Q: A lone tyrosine stands out in an acid-rich patch on the target, a PadR family transcriptional regulator from Halobacteria. How does the starting antibody Fv meet that patch?

Target sequence: MRSDLSAAEVHELRQDVSKFQTRILEILAEEDRYGLAVKRELEDYYGEKVNHGRLYPNLDGLIDYGLVEKSQLDRRTNNYELTDAGRAFVENDLEWQNSHANEDNGGGE

Starting Fv: VH: EVQLQQSGPELVRPGASMKISCKASGYTFKFQQMNWVKQSHGKNLEWIGLILTLFGFTSYNQKFKGKATLTVDKSSSTAYMELLSLTSEDSAVYYCARRDTRGGTNPGEMYWGQGTTLTVSS VL: QAVVTQESALTTSPGETVTLTCRSSTGAVGSRYHANWVQEKPDHLFTGLIGGTSNRTPGVPARFSGSLIGDKAALTITGAQTEDEAIYFCALYHNDHYVFGGGTKLTVL

Here is the predicted structure of the unmutated complex.
């Protein structure tokens, strides 16, 4: 799945997907979650508060990109899940990081 | 107004490959989920696959893996489906159908092209 | 992979309310699936009617509505008209994958 994306395509998407959004994708890669659960995971990761005004626009952006799917569990509760596209993005990014982290090649330019 | 313009009908020989185009106008191509659908004998519809125009991610019906290849060209706002190793069973009408990924709730609206008739004949 | 089942044919009369249904072989059509309804008229004219289970495509007459009824997705035509004679396909979407039903031929006499 991950090798289906060209390096140029992944690079272009990384320009649109923020580091904050990348952390959201990584959190959802483990399992789907309610918005509040995503908020708590981010706060644990960063060691600081994450407010609603930052979280939900970033989730909406990921939905617009087709990387996250939202489903409504009740009037006030939404569940968030990676799409297959979102999972492919995360896996491709991880492979890219691993190829550079596992080798003292100095590549990165 | 949203419009999808597909390439015209094709007559091809068995074993050949061919590419159907689907040109989009009237909206931003970047945030589209472009689907491809086969309508064969008896008017049945089969979903072939989709491509996300933002970065080229593809998802295929298992039946069509190895048969169909989906691509996009952002500069021309055109999606393509290439069908490989054609047989008479590939004779059908093929549609592109798009869904906008924006909107927060995934509204799922589909806009259909006019169809492309493919005839595979010896 | 789910099999999507629809009534093969239904007959109604002008002014009547008719409901078409869409069932998944994998159980209830719930909040995780987004049901789409597509109308096919003669000469391969396809029009998307409903997406996201209940969202009417702009320009589609208000007599068309989508909903969930029990375990099934439903397309309801309130006050059927003679021009509504067509084939209606249901497509269930989840996680970058669609499955189409076999279509319902609606006759309006």
């Amino acid at each position: 799945m991950r090798s289906d994306l060209s390096a140029a395509e992944v690079h272009e998407l990384r320009q649109d997907v923020s580091k904050f959004q990348t952390r959201i994708l990584e959190i959802l890669a483990e399992e789907d979650r309610y918005g509040l659960a995503v908020k708590r995971e981010l706060e644990d990761y960063y060691g600081e508060k994450v407010n609603h005004g930052r979280l939900y626009p970033n989730l909406d952006g990921l939905i617009d990109y087709g990387l996250v799917e939202k489903s409504q569990l009740d009037r006030r509760t939404n569940n968030y899940e990676l799409t297959d596209a979102g999972r492919a993005f995360v896996e491709n990014d991880l492979e890219w990081q691993n190829s550079h982290a596992n080798e003292d090649n100095g590549g990165g330019e | 107004e949203v419009q999808l313009q597909q390439s015209g009908p094709e007559l091809v020989r068995p074993g050949a490959s061919m590419k159907i185009s689907c040109k989009a106008s009237g909206y931003t191509f970047k945030f589209q989920q472009m689907n491809w659908v086969k309508q064969s004998h008896g008017k049945n519809l089969e979903w072939i696959g989709l491509i996300l125009t933002l970065f080229g991610f593809t998802s295929y019906n298992q039946k069509f893996k190895g048969k169909a290849t989906l691509t996009v060209d952002k500069s021309s706002s055109t999606a393509y489906m290439e069908l490989l190793s054609l047989t008479s069973e590939d004779s059908a009408v093929y549609y592109c159908a798009r869904r906008d990924t924006r909107g927060g709730t995934n509204p799922g609206e589909m806009y259909w092209g006019q169809g492309t008739t493919l005839t595979v004949s010896s | 992979q789910a099999v999507v089942t629809q009534e093969s044919a239904l007959t109604t009369s002008p002014g009547e309310t008719v409901t078409l249904t869409c069932r998944s072989s994998t159980g209830a059509v719930g909040s995780r699936y987004h049901a789409n309804w597509v109308q096919e008229k003669p000469d391969h004219l396809f029009t998307g009617l409903i997406g996201g289970t209940s969202n009417r495509t702009p320009g589609v007459p208000a007599r068309f509505s989508g909903s969930l009824i029990g375990d099934k997705a439903a397309l309801t035509i309130t006050g059927a008209q003679t021009e509504d004679e067509a084939i209606y396909f249901c497509a269930l979407y989840h996680n970058d994958h669609y499955v189409f039903g076999g279509g319902t031929k609606l006759t309006v006499l």

A: The structures and outcomes here all come from computational prediction, with no assay behind them. H: and L: mark the antibody's heavy and light chains, target residues have no prefix, and numbering is sequential along each chain.

The tyrosine, Tyr65, lies against H:Phe31 and H:Leu54. In CDR-H2, H:Phe55 meets a cluster of target leucines, and H:Phe57 rests on the helix beginning at Asp84. CDR-H3 engages Asp64, while the light chain reaches Glu69 and the stretch from Thr83 to Ala85.

Q: What does the first trial, H:Phe31→Tyr in CDR-H1, do?

A: Predicted binding is essentially unchanged. Either ring rests against Tyr65, and the added hydroxyl gains no evident partner. The starting Fv remains the working design, against which mutations are judged until a variant beats it.

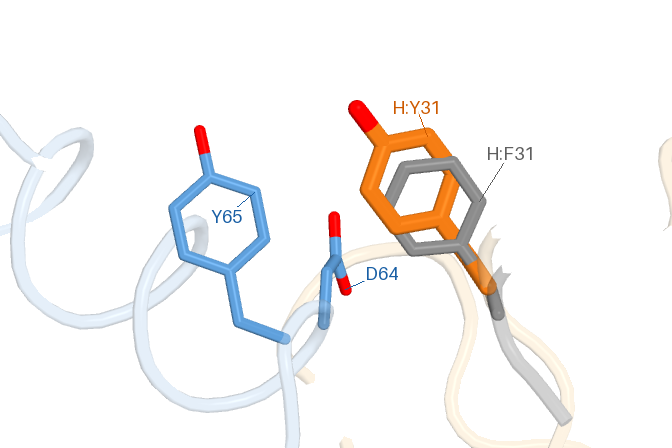
H:Phe31→Tyr beside Asp64 and Tyr65, with the old side chain gray, the new one orange and target residues blue. Each close-up shows one of several predicted models, with close polar atoms joined by dashes; the text counts only contacts that most of the models share.

Q: What about H:Leu52→Phe, H:Gly56→Ile and H:Phe57→Leu together in CDR-H2?

A: They are predicted to impair binding severely. Beforehand, H:Leu52 covers Gly66, H:Gly56 grazes Leu5 and Glu9, and H:Phe57 lies on Asp84, Ala85 and Ala88. Afterwards, the antibody cannot be placed reliably. Redistributing so much bulk may spoil the loop's fit, but no single mutation can be blamed.

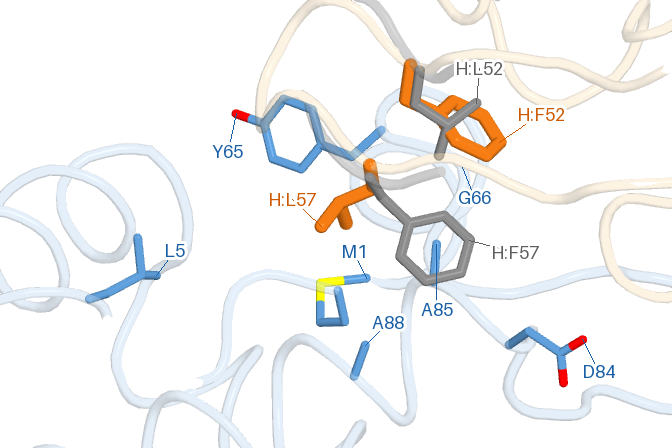
H:Phe57→Leu and H:Leu52→Phe, with target residues including Gly66, Asp84, Ala85 and Ala88.

Q: How does H:Phe31→Arg fare?

A: The predicted effect is negative. Arginine still leans on Tyr65, while H:Phe57 trades Ala88 for Leu5. Since phenylalanine and tyrosine do equally well here, an aromatic ring probably suits Tyr65 better than a flexible, charged chain, even on an acidic surface.

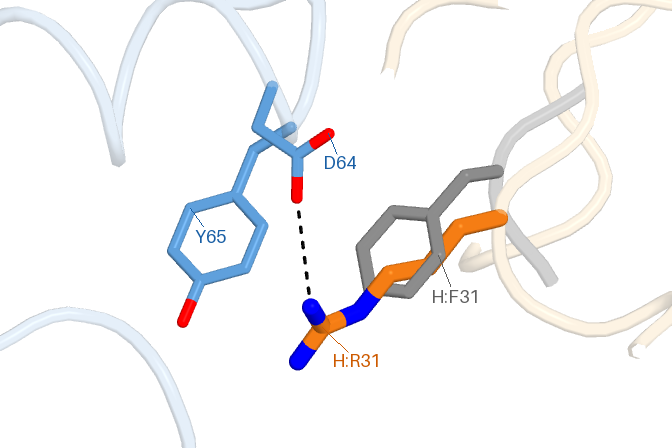
H:Phe31→Arg next to Asp64 and Tyr65.

Q: And H:Thr101→Tyr, in CDR-H3?

A: A large loss of binding is predicted. The threonine hydrogen-bonds to the backbone of Asp64, whereas the tyrosine variant has no dependable bound arrangement. A position this close to the target's main chain may lack room for a ring.

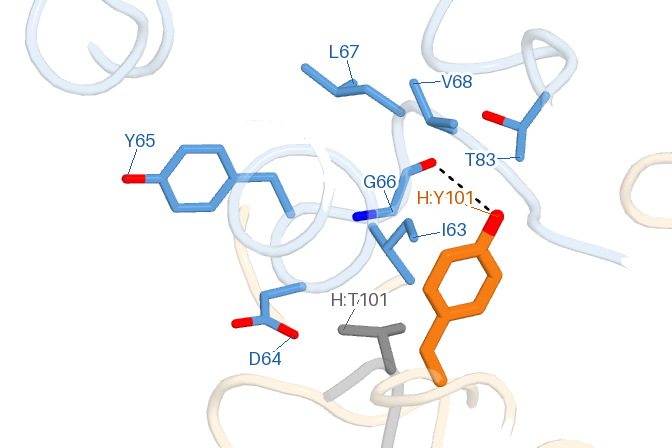
H:Thr101→Tyr with the target stretch from Ile63 to Val68, and Thr83.

Q: In the light chain, what comes of L:His34→Tyr, L:Asn95→Gln and L:Asp96→Asn?

A: Their predicted effect is strongly negative. In the working design, L:His34 of CDR-L1 hydrogen-bonds to Glu69. In CDR-L3, L:Asn95 bonds to Glu69 through its own backbone and also to Asp84, and L:Asp96 bonds to the backbone of Asp84 and Ala85. The variant's placement is too uncertain to show what survives. Hydrogen bonds depend on distance and direction, so even these conservative changes could together disrupt the network.

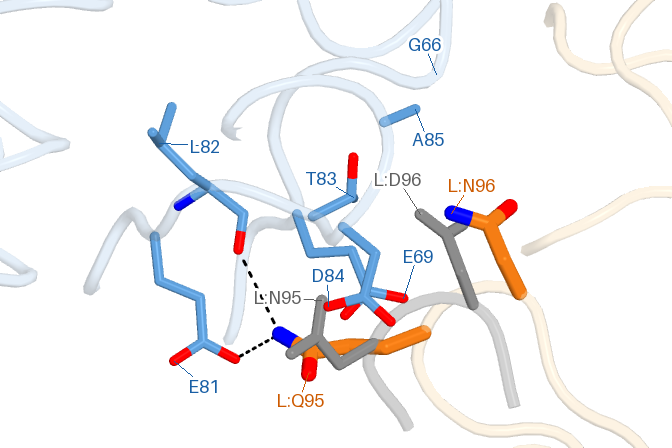
L:Asn95→Gln and L:Asp96→Asn near Glu69, Thr83, Asp84 and Ala85.

Q: What happens with H:Gly104→Gln in CDR-H3?

A: The predicted effect is neutral. Glycine skims Asp60, Ile63 and Lys70, and glutamine only brushes Lys70, suggesting that the added side chain finds little to hold. New packing of H:Phe57 on Leu5 and L:Asn95 on Asp84 brings no net benefit.

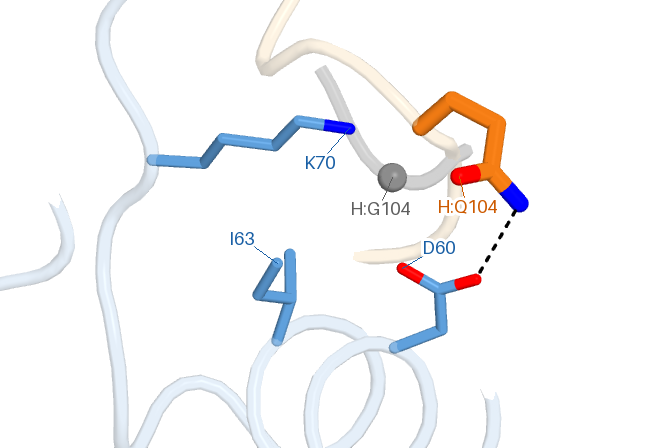
H:Gly104→Gln with Asp60, Ile63 and Lys70.

Q: And with H:Thr101→Val?

A: Binding is predicted to stay about the same. Valine keeps threonine's branched shape but lacks its hydroxyl, so the bond to the Asp64 backbone gives way to glancing contact with Ile63, Asp64 and Gly66. That bond appears dispensable, which supports size as tyrosine's problem. The starting Fv is still the working design.

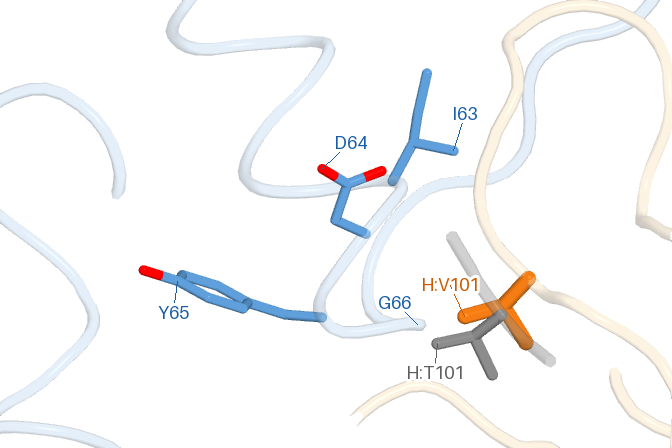
H:Thr101→Val beside Ile63, Asp64, Tyr65 and Gly66.

Q: What does L:Asp96→Leu do in CDR-L3?

A: It is predicted to improve binding, and it enters the working design. Aspartate's hydrogen bonds to the backbone of Asp84 and Ala85 are replaced by leucine packing against Thr83 and Ala85. Elsewhere, H:Phe55 gains Ala85 and H:Phe57 gains Leu5, while H:Leu54 loses Leu13 and L:His34 loses its bond to Glu69. The methyl groups of Thr83 and Ala85 plausibly suit a nonpolar partner, and removing a negative charge near Asp84 may also help.

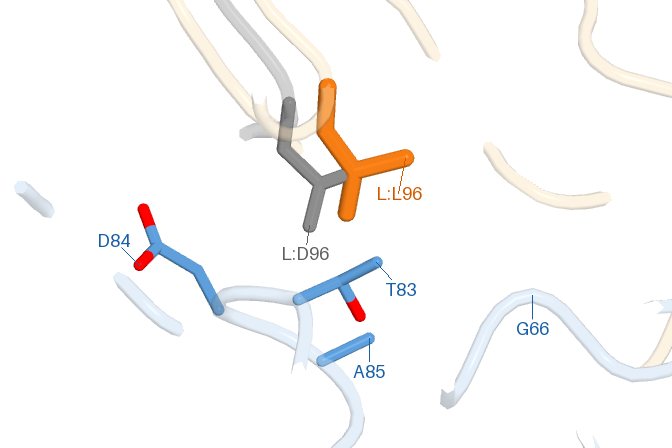
L:Asp96→Leu with Gly66, Thr83, Asp84 and Ala85.

Q: How about combining H:Phe55→Leu, H:Thr101→Ser and L:Asn95→Phe?

A: This trial is predicted to impair binding greatly, and it yields no trustworthy complex. It shrinks the side chain nestled among Leu5, Leu13, Leu67 and Ala85, trims the one bonded to Asp64, and swaps the amide at Asp84 for a bulky ring. Lost packing or lost hydrogen bonds could be responsible, but the effects cannot be separated.

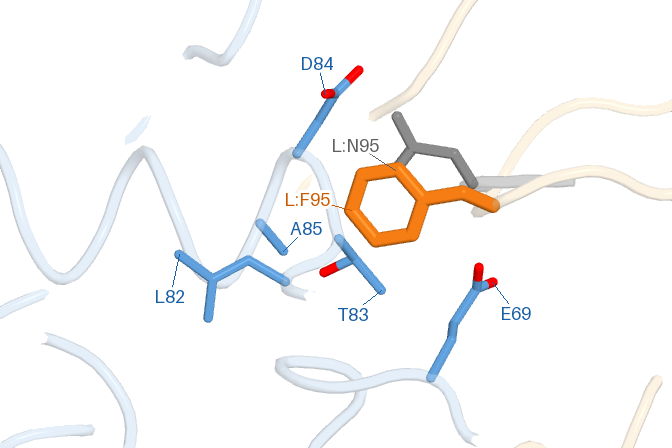
L:Asn95→Phe, overlaid on the earlier design's pose, near Glu69 and Leu82 to Ala85.

Q: What is the effect of H:Gly56→Asp?

A: There is little predicted change, so glycine stays. Where glycine only grazes Glu9, aspartate puts a like charge near it, and L:Tyr93 loses its packing on Glu69. This design seems to tolerate the possible repulsion.

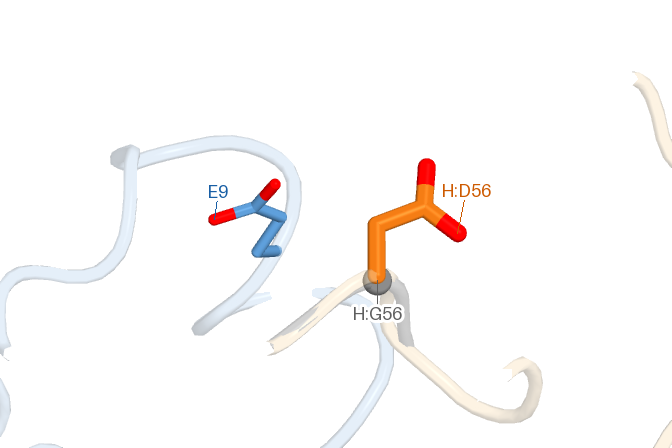
H:Gly56→Asp near Glu9.

Q: And of H:Thr101→Ile?

A: Predicted binding holds level, and the mutation is not kept. Isoleucine rests against Asp64 instead of hydrogen-bonding to its backbone. As with valine, a modest branched side chain seems to serve without a hydroxyl.

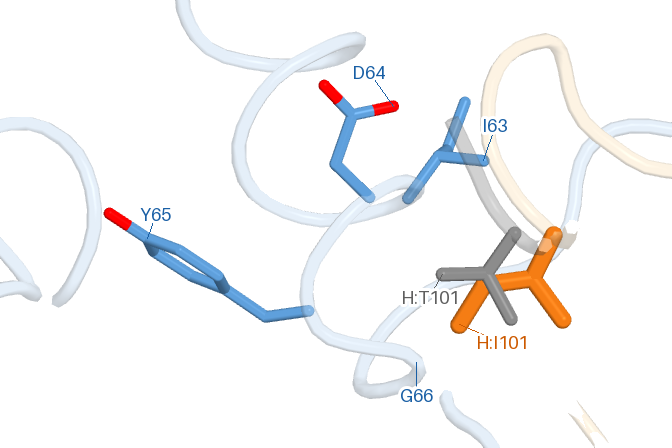
H:Thr101→Ile alongside Ile63, Asp64, Tyr65 and Gly66.

Q: What follows from H:Phe57→Asp?

A: The predicted effect is large and negative. The phenylalanine spans Ser3, Leu5, Asp84 and Ala85, and with aspartate there the antibody finds no convincing placement. This single mutation removes a broad nonpolar surface and would bring a carboxylate close to Asp84, and both changes probably contribute.

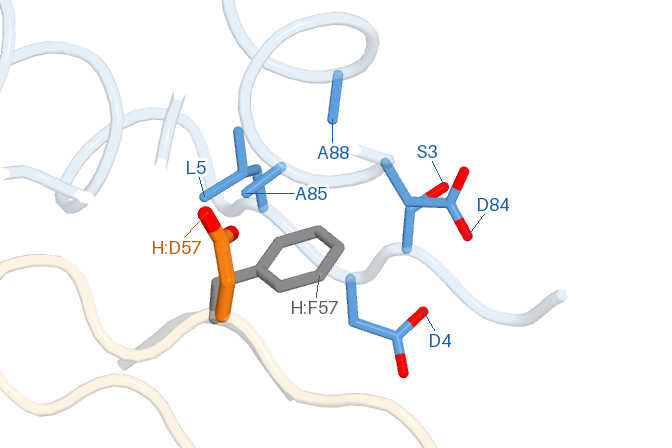
H:Phe57→Asp, superimposed on the earlier design's pose, with Ser3, Leu5, Asp84 and Ala85.

Q: What about H:Phe57→Tyr with H:Thr101→Val and L:Asn95→Lys?

A: Together they are predicted to impair binding sharply. No reliable arrangement remains to show the fate of the ring's packing, the threonine's bond to Asp64 or the asparagine's bonds around Asp84. Valine alone is neutral in the starting Fv, so suspicion falls on the other two, though neither is isolated. Offering lysine to an acidic neighborhood is evidently no guarantee of a gain.

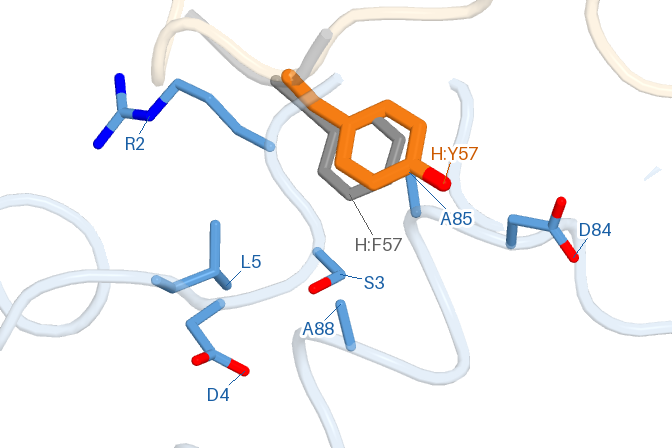
H:Phe57→Tyr among Arg2 to Leu5, Asp84, Ala85 and Ala88.

Q: How does H:Thr101→Ile fare with L:Gly30→Thr and L:Ser31→Thr in CDR-L1?

A: The predicted effect is positive, and all three join L:Leu96 in the working design. L:Thr31 hydrogen-bonds to the backbone of Gln72, whereas serine has no lasting contact. Neither residue at L:30 holds the target. H:Ile101 gives up the bond to Asp64 and only skims Ile63, Asp64 and Gly66, while H:Phe55 loses Ala85.

Because the isoleucine alone is neutral, the light-chain pair is the likelier source of the gain. Branched threonines may steady the loop against the target, but their individual shares are unknown.

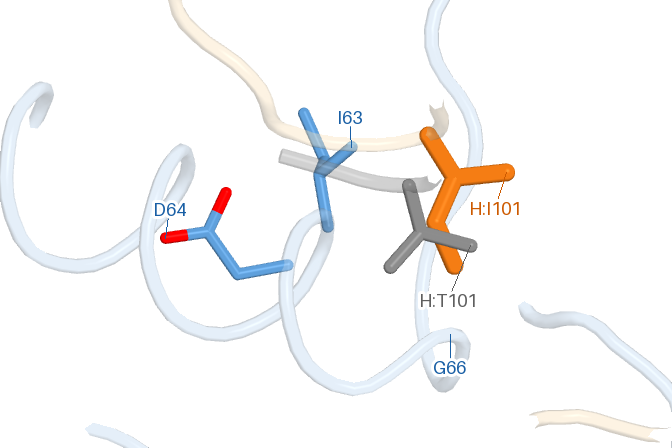
H:Thr101→Ile with Ile63, Asp64 and Gly66.

Q: What does H:Gly56→Asp do in this working design?

A: Here it is predicted to impair binding severely. The glycine has no persistent target contact, yet the aspartate variant cannot be positioned with confidence. Repulsion from Glu9 or reduced loop flexibility might matter, but the contacts do not explain why the same mutation is neutral in the previous working design.

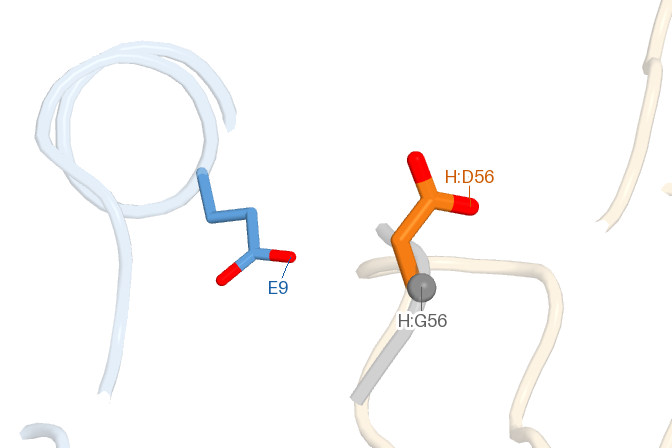
H:Gly56→Asp, placed on the earlier design's pose, beside Glu9.

Q: And H:Thr28→Ser in CDR-H1?

A: It makes no appreciable difference to predicted binding. Neither residue steadily engages the target, so the missing methyl group presumably has no role at the interface. Threonine stays.

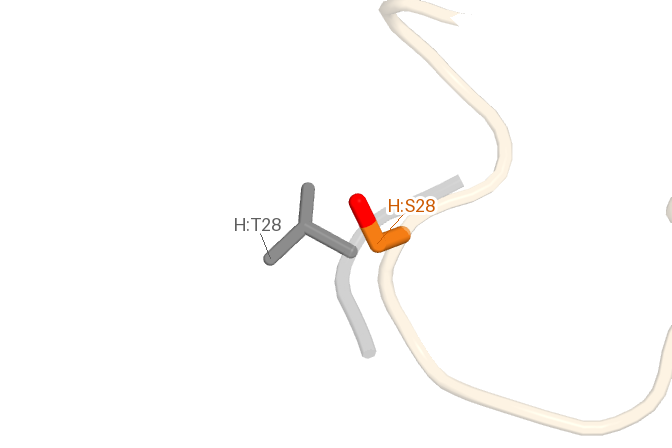
H:Thr28→Ser, with no target residue near enough to draw.

Q: What happens on reverting with H:Ile101→Thr?

A: The predicted effect is neutral, and isoleucine remains. Threonine brushes Ile63 and Asp64 without recovering its earlier hydrogen bond. The H:Gly104 backbone gains a bond to Lys70, while H:Arg102 loses its packing on Asp64 and L:His34 its bond to the Lys70 backbone. This strengthens the case that the CDR-L1 pair supplies the earlier gain.

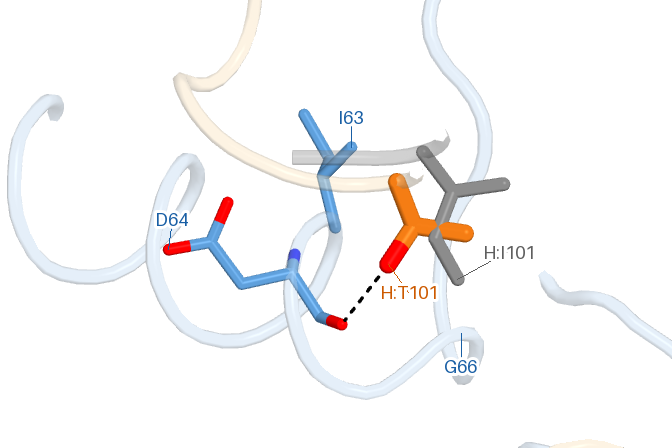
H:Ile101→Thr next to Ile63, Asp64 and Gly66.

Q: What comes of H:Gly56→Asp with H:Arg102→Tyr in CDR-H3 and L:His97→Arg in CDR-L3?

A: The combination is predicted to impair binding and is not kept. H:Asp56 sits near the like charge of Glu9, H:Tyr102 scarcely reaches Asp64 where arginine lies against it, and L:Arg97 makes only a faint new contact with Asp84. H:Phe55 gains packing on Ala85 and H:Ile101 on Ile63, but L:His34 loses its bond to Lys70. Poorer charge matching in the heavy chain is a plausible cause, although the loss is milder than with H:Asp56 alone, for reasons that are unclear.

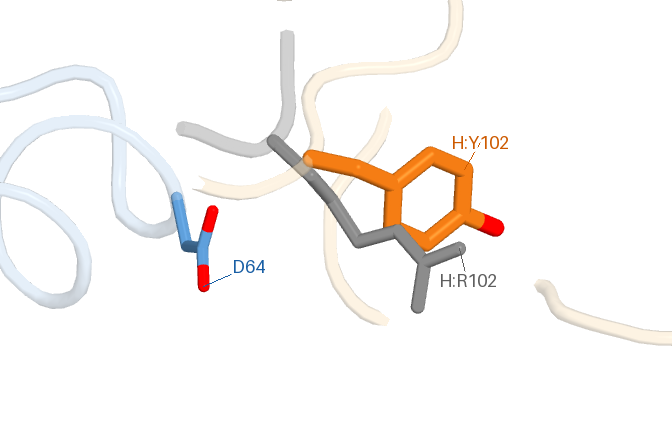
H:Arg102→Tyr beside Asp64.

Q: Which design is best overall?

A: The one carrying L:Asp96→Leu, H:Thr101→Ile, L:Gly30→Thr and L:Ser31→Thr. It is predicted to bind far better than the start, with a confidently modelled interface.

Its sequence: VH: EVQLQQSGPELVRPGASMKISCKASGYTFKFQQMNWVKQSHGKNLEWIGLILTLFGFTSYNQKFKGKATLTVDKSSSTAYMELLSLTSEDSAVYYCARRDIRGGTNPGEMYWGQGTTLTVSS VL: QAVVTQESALTTSPGETVTLTCRSSTGAVTTRYHANWVQEKPDHLFTGLIGGTSNRTPGVPARFSGSLIGDKAALTITGAQTEDEAIYFCALYHNLHYVFGGGTKLTVL

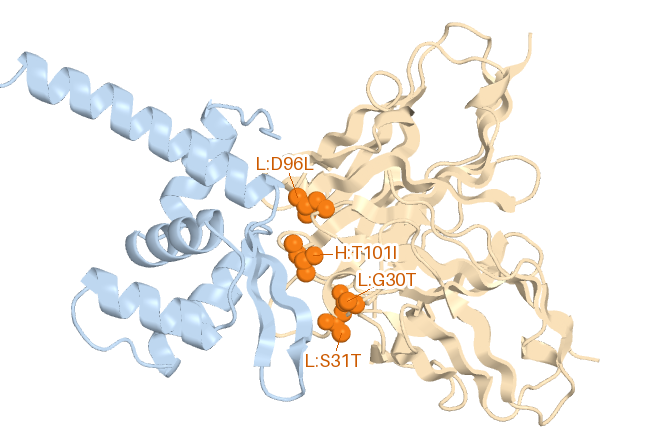
The whole final complex, with the target pale blue, the antibody pale orange and side chains that differ from the start as orange spheres.

Q: So what does this target want from a binder?

A: The predictions favor nonpolar packing from the heavy chain: an aromatic ring at H:31 and leucine at H:54 against Tyr65, H:Leu52 over Gly66, H:Phe55 among Leu5, Leu13 and Leu67, and H:Phe57 across Ser3, Asp84 and Ala85. H:Arg102 and the H:Gly103 backbone hold Asp64, while H:101 accepts threonine, valine or isoleucine.

From the light chain, they favor leucine at L:96 against Thr83 and Ala85, and the threonine pair at L:30 and L:31, with the latter reaching the Gln72 backbone. Polar partners meet the target's acids in the final model: L:Asn95 at Asp84 and Glu69, L:Tyr93 at Glu69, L:Arg32 and L:His94 at Glu81, and the framework residue H:Lys74 at Glu12. None of these partners is tested alone.

The predictions disfavor arginine at H:31, aspartate at H:57 and tyrosine at H:101. Aspartate at H:56 is neutral at best and can be very costly. Every combination that replaces H:Phe55, H:Phe57 or L:Asn95 is predicted to bind far worse, so keeping them is the cautious choice.